Designing a nanobody against an Hpt domain-containing protein

The site on this Hpt domain-containing protein from Cloacibacillus porcorum poses a problem of mixed chemistry. Its helices and loops set hydrophobic side chains beside lysines, asparagines and backbone groups, and a binder has to make up for the water it displaces from any polar group it covers. All structures and binding outcomes here are computed predictions, not measurements.

Target sequence: MGNAPLFEKMLCKFLTDQSFSEARKSFESCEWQSFMRNVHTLKGLSGNLSINVIYNTASQIVSLLRANDLEGAKALFPSLEEEYGAVSKAIGLAAEAD

Starting nanobody: QVQLQESGGGLVQAGGSLRLSCAASGNTSNILIMGWYRQAPGKERELVAGITARGSADYADSVKGRFTISRDNAKNTVYLQMNSLKPEDTAVYYCAVLKLILGRNTRLEIYWGQGTQVTVSS

Co-folded model of the target and the binder:
């Protein structure tokens, strides 16, 4: 079966993108404009790759930040962390199995 | 579970064209990539082409410039236009989808169609 590499290769950009790690740093340092920019970039990447669970959560966070609902955005970030971790692990494991 | 229905295979002369279709039905949530693999007699199954929902496509080197993949998201259907066919393209062609399975054990799974024969005679 070792022919999955090209499908997983099409998802490799997700693993190498720094938007999530930069969003986490911005969140921890309370840099909210930087946080919004990085979550917005992650939203775009996830949408382009059809990773809807992350796209939807990232979209909600960006919308809340634009509406000046910082506490609402902060409340959703743990969900984004969990979703990103699970998806990036799944992509990484699939790529290594080849 | 997702079901895949392929069509469009057949016998064609070298230099000819065929168009394959594959419709996904059932549980079509979180399909990340749709595409085509092929398996010739005595060889391993190999990727031919894949496409994301937003239309980003990639191809095996052996088919670049001759094959075109496209996708209709409203119908969950992927197409493979095969032009300038060669005897070396003779194989069973399999529709494949890569799904993200969410839950306690989030993972990627690949699902296969039944295959359709493409035969290119000289």

The starting design is the first baseline. Its CDR1 lies against target F7, M10, L11 and S50, its CDR2 reaches target M10, G47 and N48, and its CDR3 extends from target F7 to the helix carrying A86 and I91. Framework residues meet the target's N-terminal stretch. Each step tests a mutation against the baseline, the best design so far.

1. Is T106N in CDR3 bad news for binding? Result: Yes, predicted binding falls, and the baseline stays. Threonine rests against target A86, whereas asparagine only grazes A86 and A90. Binder L108 also loses target A90, and new hydrogen bonds from CDR2 to target N48 do not make up the difference. A polar amide probably suits this alanine surface less well than threonine with its methyl group.

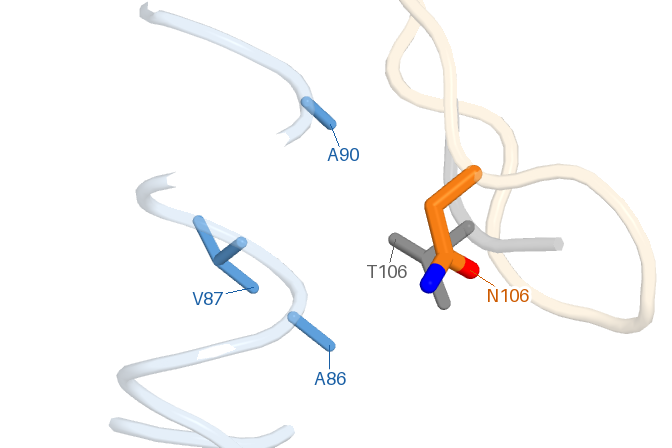
T106N, with the old side chain in gray, the new one in orange, and target A86, V87 and A90 in blue. Dashes in these pictures mark polar contacts in a single prediction; the discussion ignores those that don't recur across predictions.

2. How does S56L in CDR2 alter recognition of the target? Result: Predicted recognition improves, and S56L joins the baseline. Serine only brushes target M10, and leucine is in similarly light contact with M10 and L49. The backbone of binder A53 gains a hydrogen bond to target S50, while binder R54 stops packing against target N48. Leucine's own contacts explain little, so the benefit may come from how the loop settles.

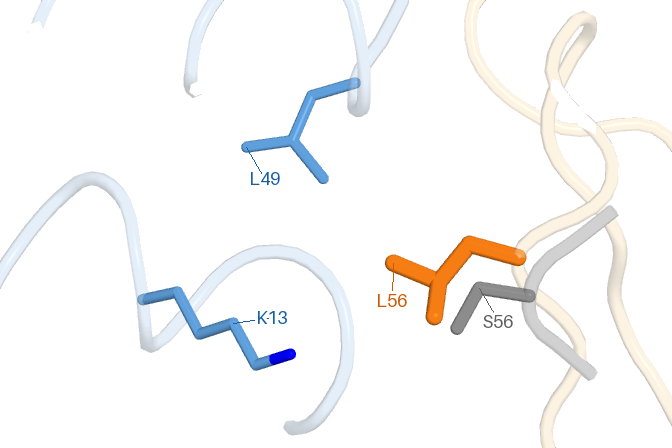
S56L beside target K13 and L49.

3. Does T52F in CDR2 raise binding? Result: It does in the prediction, and T52F is carried forward. Threonine hydrogen-bonds to the backbone of target N48 and leans on L49. Phenylalanine gives up that bond but spans target M10, L11 and L49, and binder L32 gains contact with target L11. Covering this hydrophobic patch appears to be worth more than the hydrogen bond.

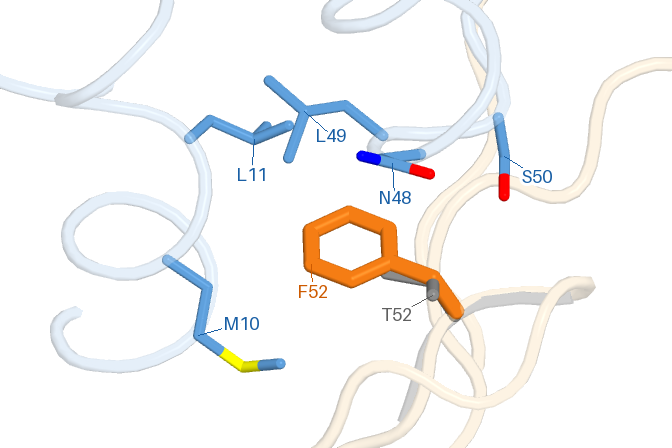
T52F among target M10, L11, N48, L49 and S50.

4. Should D58E in CDR2 be avoided? Result: Not necessarily; it is predicted to be about neutral, and the baseline keeps D58. Both side chains lie against target M10. Glutamate carries the same charge on a longer arm, and the extra reach finds no new partner.

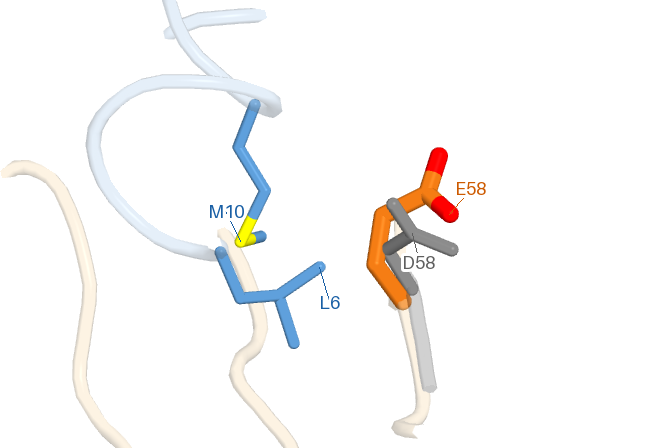
D58E beside target L6 and M10.

5. Is R107Y in CDR3 bad news for binding? Result: Yes, modelled binding weakens, so R107 stays. Both residues merely skim target A90, and the changes lie elsewhere. Binder L32 loses target L11 and its backbone hydrogen bond to target S50, and binder L47 loses target L6, although binder Y37, L56 and D58 gain contacts. The cost may be indirect, since the contacts at position 107 do not explain it.

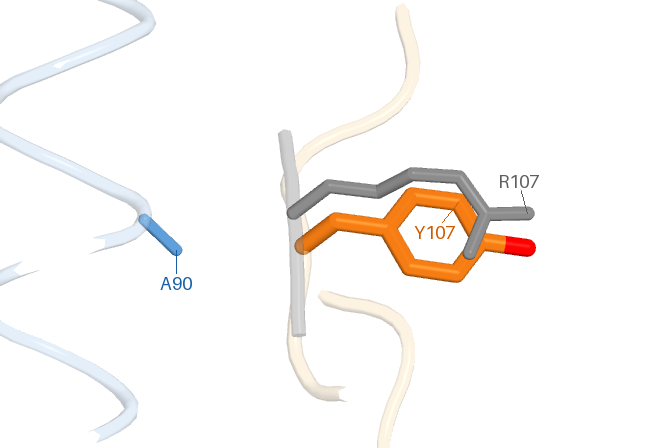
R107Y beside target A90.

6. How does G35E in CDR1 alter recognition? Result: Predicted recognition worsens greatly, and G35 stays. Glycine sits at the fringe of target F7, while glutamate finds no stable target contact. Binder I33 comes away from target F7 and M10, and binder L32 from target L11, though binder D58 gains a salt bridge to target K9. Added bulk and charge probably disturb the hydrophobic packing nearby.

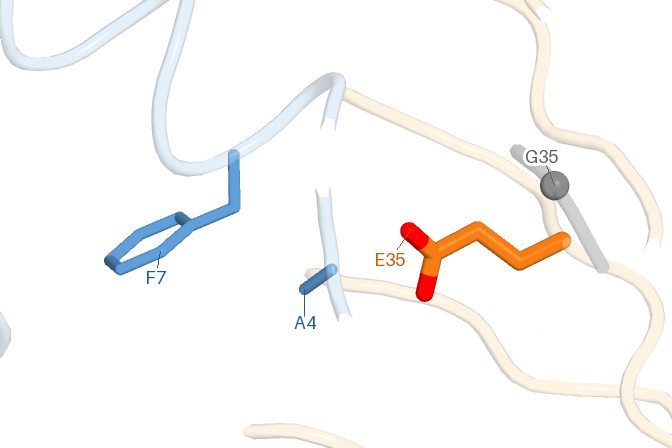
G35E beside target A4 and F7.

7. Does F52W raise binding? Result: It doesn't; it lowers predicted binding, and F52 stays. Tryptophan covers target M10, L11 and L49, as phenylalanine does. Despite gains at binder Y37, R54 and L56, binder L32 loses its packing against target L11 and S50 and its backbone hydrogen bond to S50. The larger ring may crowd its CDR1 neighbour off the surface they share.

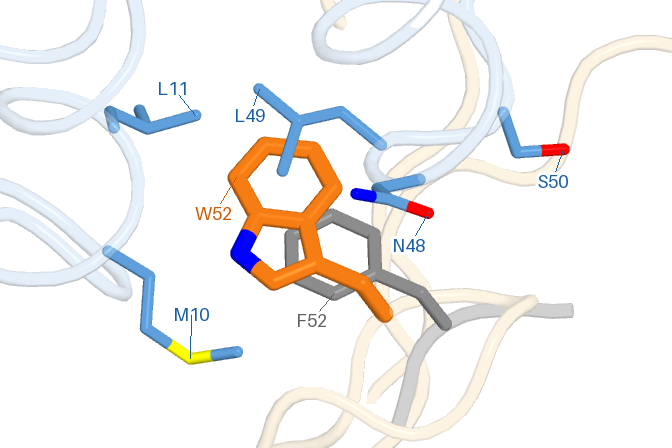
F52W among target M10, L11, N48, L49 and S50.

8. Should L32W in CDR1 be avoided? Result: No, it boosts predicted binding and enters the baseline. Leucine contacts target L11, S50 and I51, with a backbone hydrogen bond to S50. Tryptophan keeps the packing, extends it to target I91 and hydrogen-bonds instead to the backbone of target L49. The indole seems well suited here, offering a broad nonpolar face along with an NH donor. New hydrogen bonds also link binder Y37, R54 and Y59 to target F7, S50 and K9, respectively, while the losses include the contact of binder F52 with target L11.

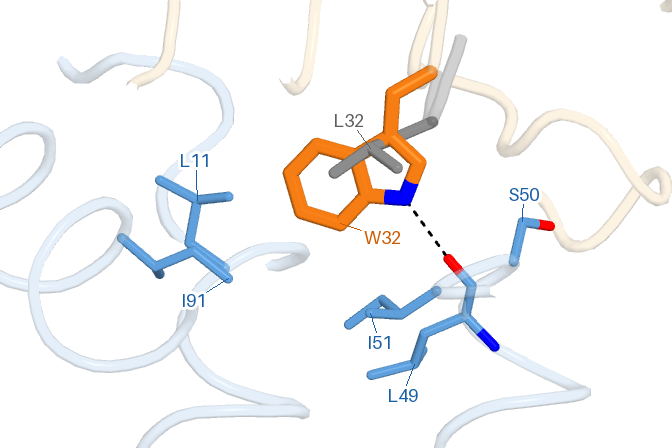
L32W among target L11, L49, S50, I51 and I91.

9. Is I110D in CDR3 bad news for binding? Result: Neither good nor bad, as modelled, so I110 stays. Aspartate lies against target L6 as isoleucine does, and binder A96 also picks up target L6. Tolerance of a charge suggests that this position remains partly open to water.

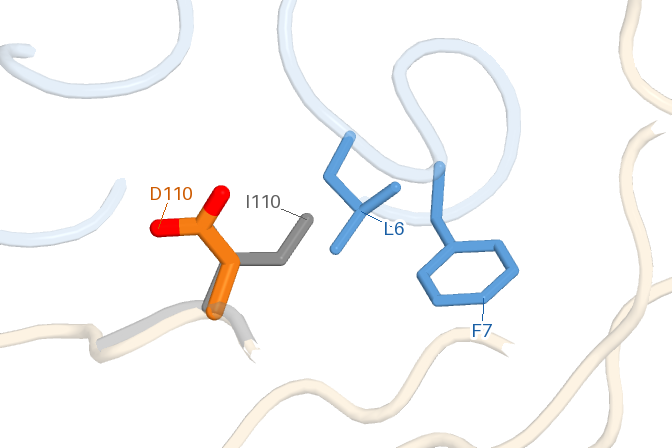
I110D beside target L6 and F7.

10. How does F52S alter recognition? Result: Predicted recognition worsens greatly, and the baseline is unchanged. Phenylalanine rests on target M10 and L49. With serine, the binder cannot be placed reliably on the target, so no new contacts can be described. A small polar side chain presumably cannot replace the ring's hydrophobic cover.

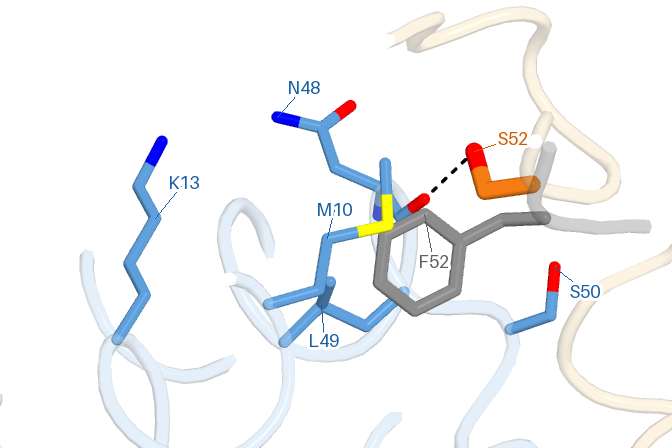
F52S with target M10, K13, N48, L49 and S50.

11. Does G50M in CDR2 raise binding? Result: It doesn't; computed binding drops sharply, and G50 stays. Glycine scarcely meets target F7 and M10, whereas methionine presses against both. However, binder I33 loses target M10, and binder L47 and A96 lose target F7. Methionine seems to gain its contacts by filling space that lets its neighbours approach the target.

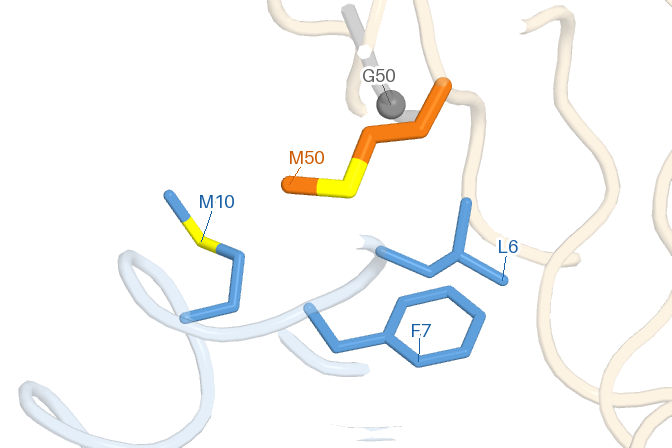
G50M beside target L6, F7 and M10.

12. Should A96D in CDR3 be avoided? Result: Yes, predicted binding drops, and A96 stays. Both alanine and aspartate contact target F7, and binder L108 even gains target A90. The likely cost is chemical: a carboxylate held against a phenyl ring gives up water without finding a polar partner.

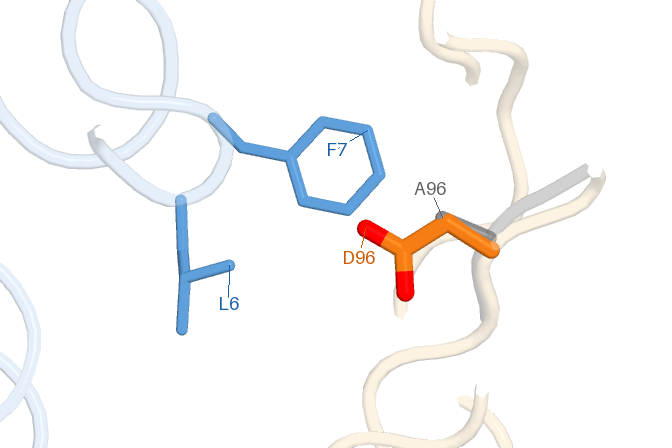
A96D beside target L6 and F7.

13. Is I51V in the binder's CDR2 bad news for binding? Result: No, predicted binding is about the same, and the baseline keeps isoleucine. Either residue makes only glancing contact with target M10. The backbone hydrogen bond from binder Y59 to target K9 disappears at no evident cost. Valine probably preserves the branched, nonpolar character this position needs.

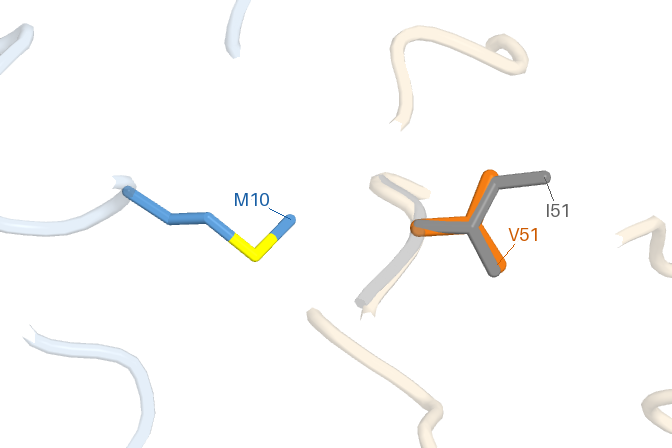
I51V beside target M10.

14. How does L56D alter recognition? Result: Modelled recognition worsens, and L56 stays. In this baseline, leucine lies against target N48. Aspartate trades that contact for a salt bridge to target K13, and binder Y59 loses its bond to target K9. Step 13 tolerates the same loss, so a likelier explanation is that the salt bridge fails to repay the loss of leucine's packing or its influence on the loop.

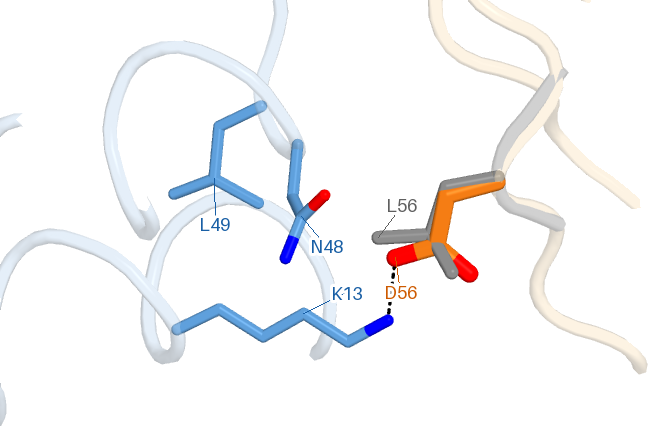
L56D beside target K13, N48 and L49.

15. Does F52T raise binding? Result: It doesn't; predicted binding is far lower, and F52 stays. Phenylalanine bridges target M10 and L49, but threonine reaches only M10, and binder D58 loses target M10 as well. The hydrogen bond that threonine makes to target N48 before step 3 does not return. As with serine, the side chain appears too small and polar for this patch.

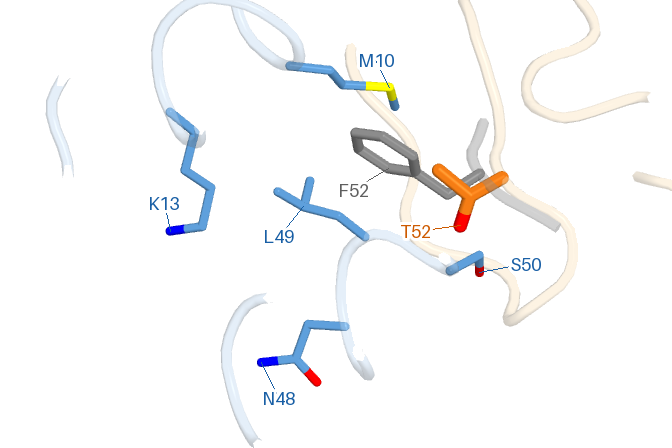
F52T with target M10, K13, N48, L49 and S50.

16. Should I51E in the binder be avoided? Result: Yes, predicted binding drops steeply, and the baseline stands. Glutamate, like isoleucine, hardly reaches target M10. Binder A96 loses target F7, while binder L108 gains target A90. These shifts do not readily explain so large a fall. Since valine is tolerated, the position may support CDR2 through nonpolar packing inside the nanobody, which a charge would upset.

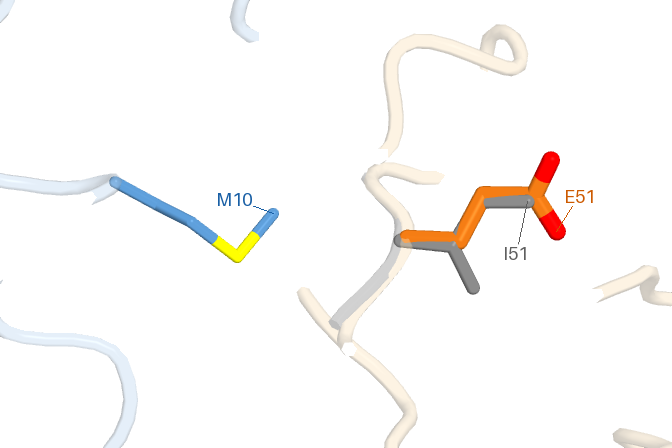
I51E beside target M10.

The best design is the baseline from step 8, carrying L32W, T52F and S56L. It is predicted to bind far better than the starting nanobody, and its interface is modelled with confidence.

Final nanobody: QVQLQESGGGLVQAGGSLRLSCAASGNTSNIWIMGWYRQAPGKERELVAGIFARGLADYADSVKGRFTISRDNAKNTVYLQMNSLKPEDTAVYYCAVLKLILGRNTRLEIYWGQGTQVTVSS

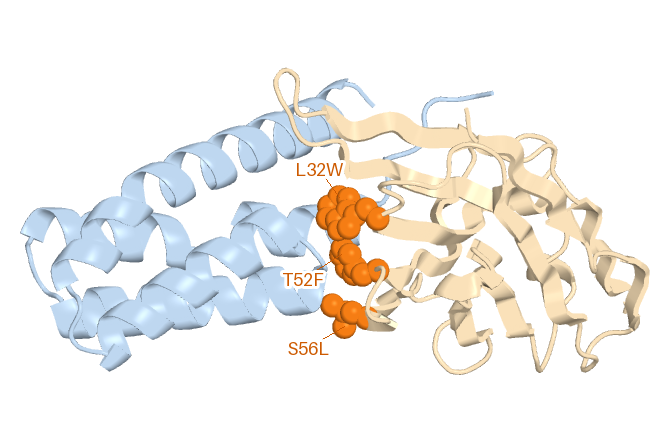
The whole final complex, with the target in pale blue, the binder in pale orange and the side chains changed by L32W, T52F and S56L as orange spheres.

What does this target want from a binder? The predictions favor well-fitted aromatic cover of its hydrophobic surface. Tryptophan at binder position 32 reaches target L11, I51 and I91 and hydrogen-bonds to the target backbone. Phenylalanine at binder position 52 spans target M10 and L49, where tryptophan does worse and serine or threonine can do far worse. At binder position 56, leucine is favored over serine and aspartate.

Around target F7, the predictions favor keeping the largely nonpolar enclosure formed by binder I33, Y37, L47, A96 and L98, with glycine at binder positions 35 and 50 and isoleucine or valine at 51. Polar contacts complete the modelled interface: binder R54 hydrogen-bonds to target G47, S50 and N52, and binder D58 pairs with target K9 and K13. D58E and I110D are tolerated where tested but bring no predicted gain.

The predictions argue against large side chains in place of those glycines, acidic residues at binder positions 35, 51, 56 and 96, and the CDR3 mutations T106N and R107Y. They also caution against gaining a contact at the expense of the hydrophobic packing around it.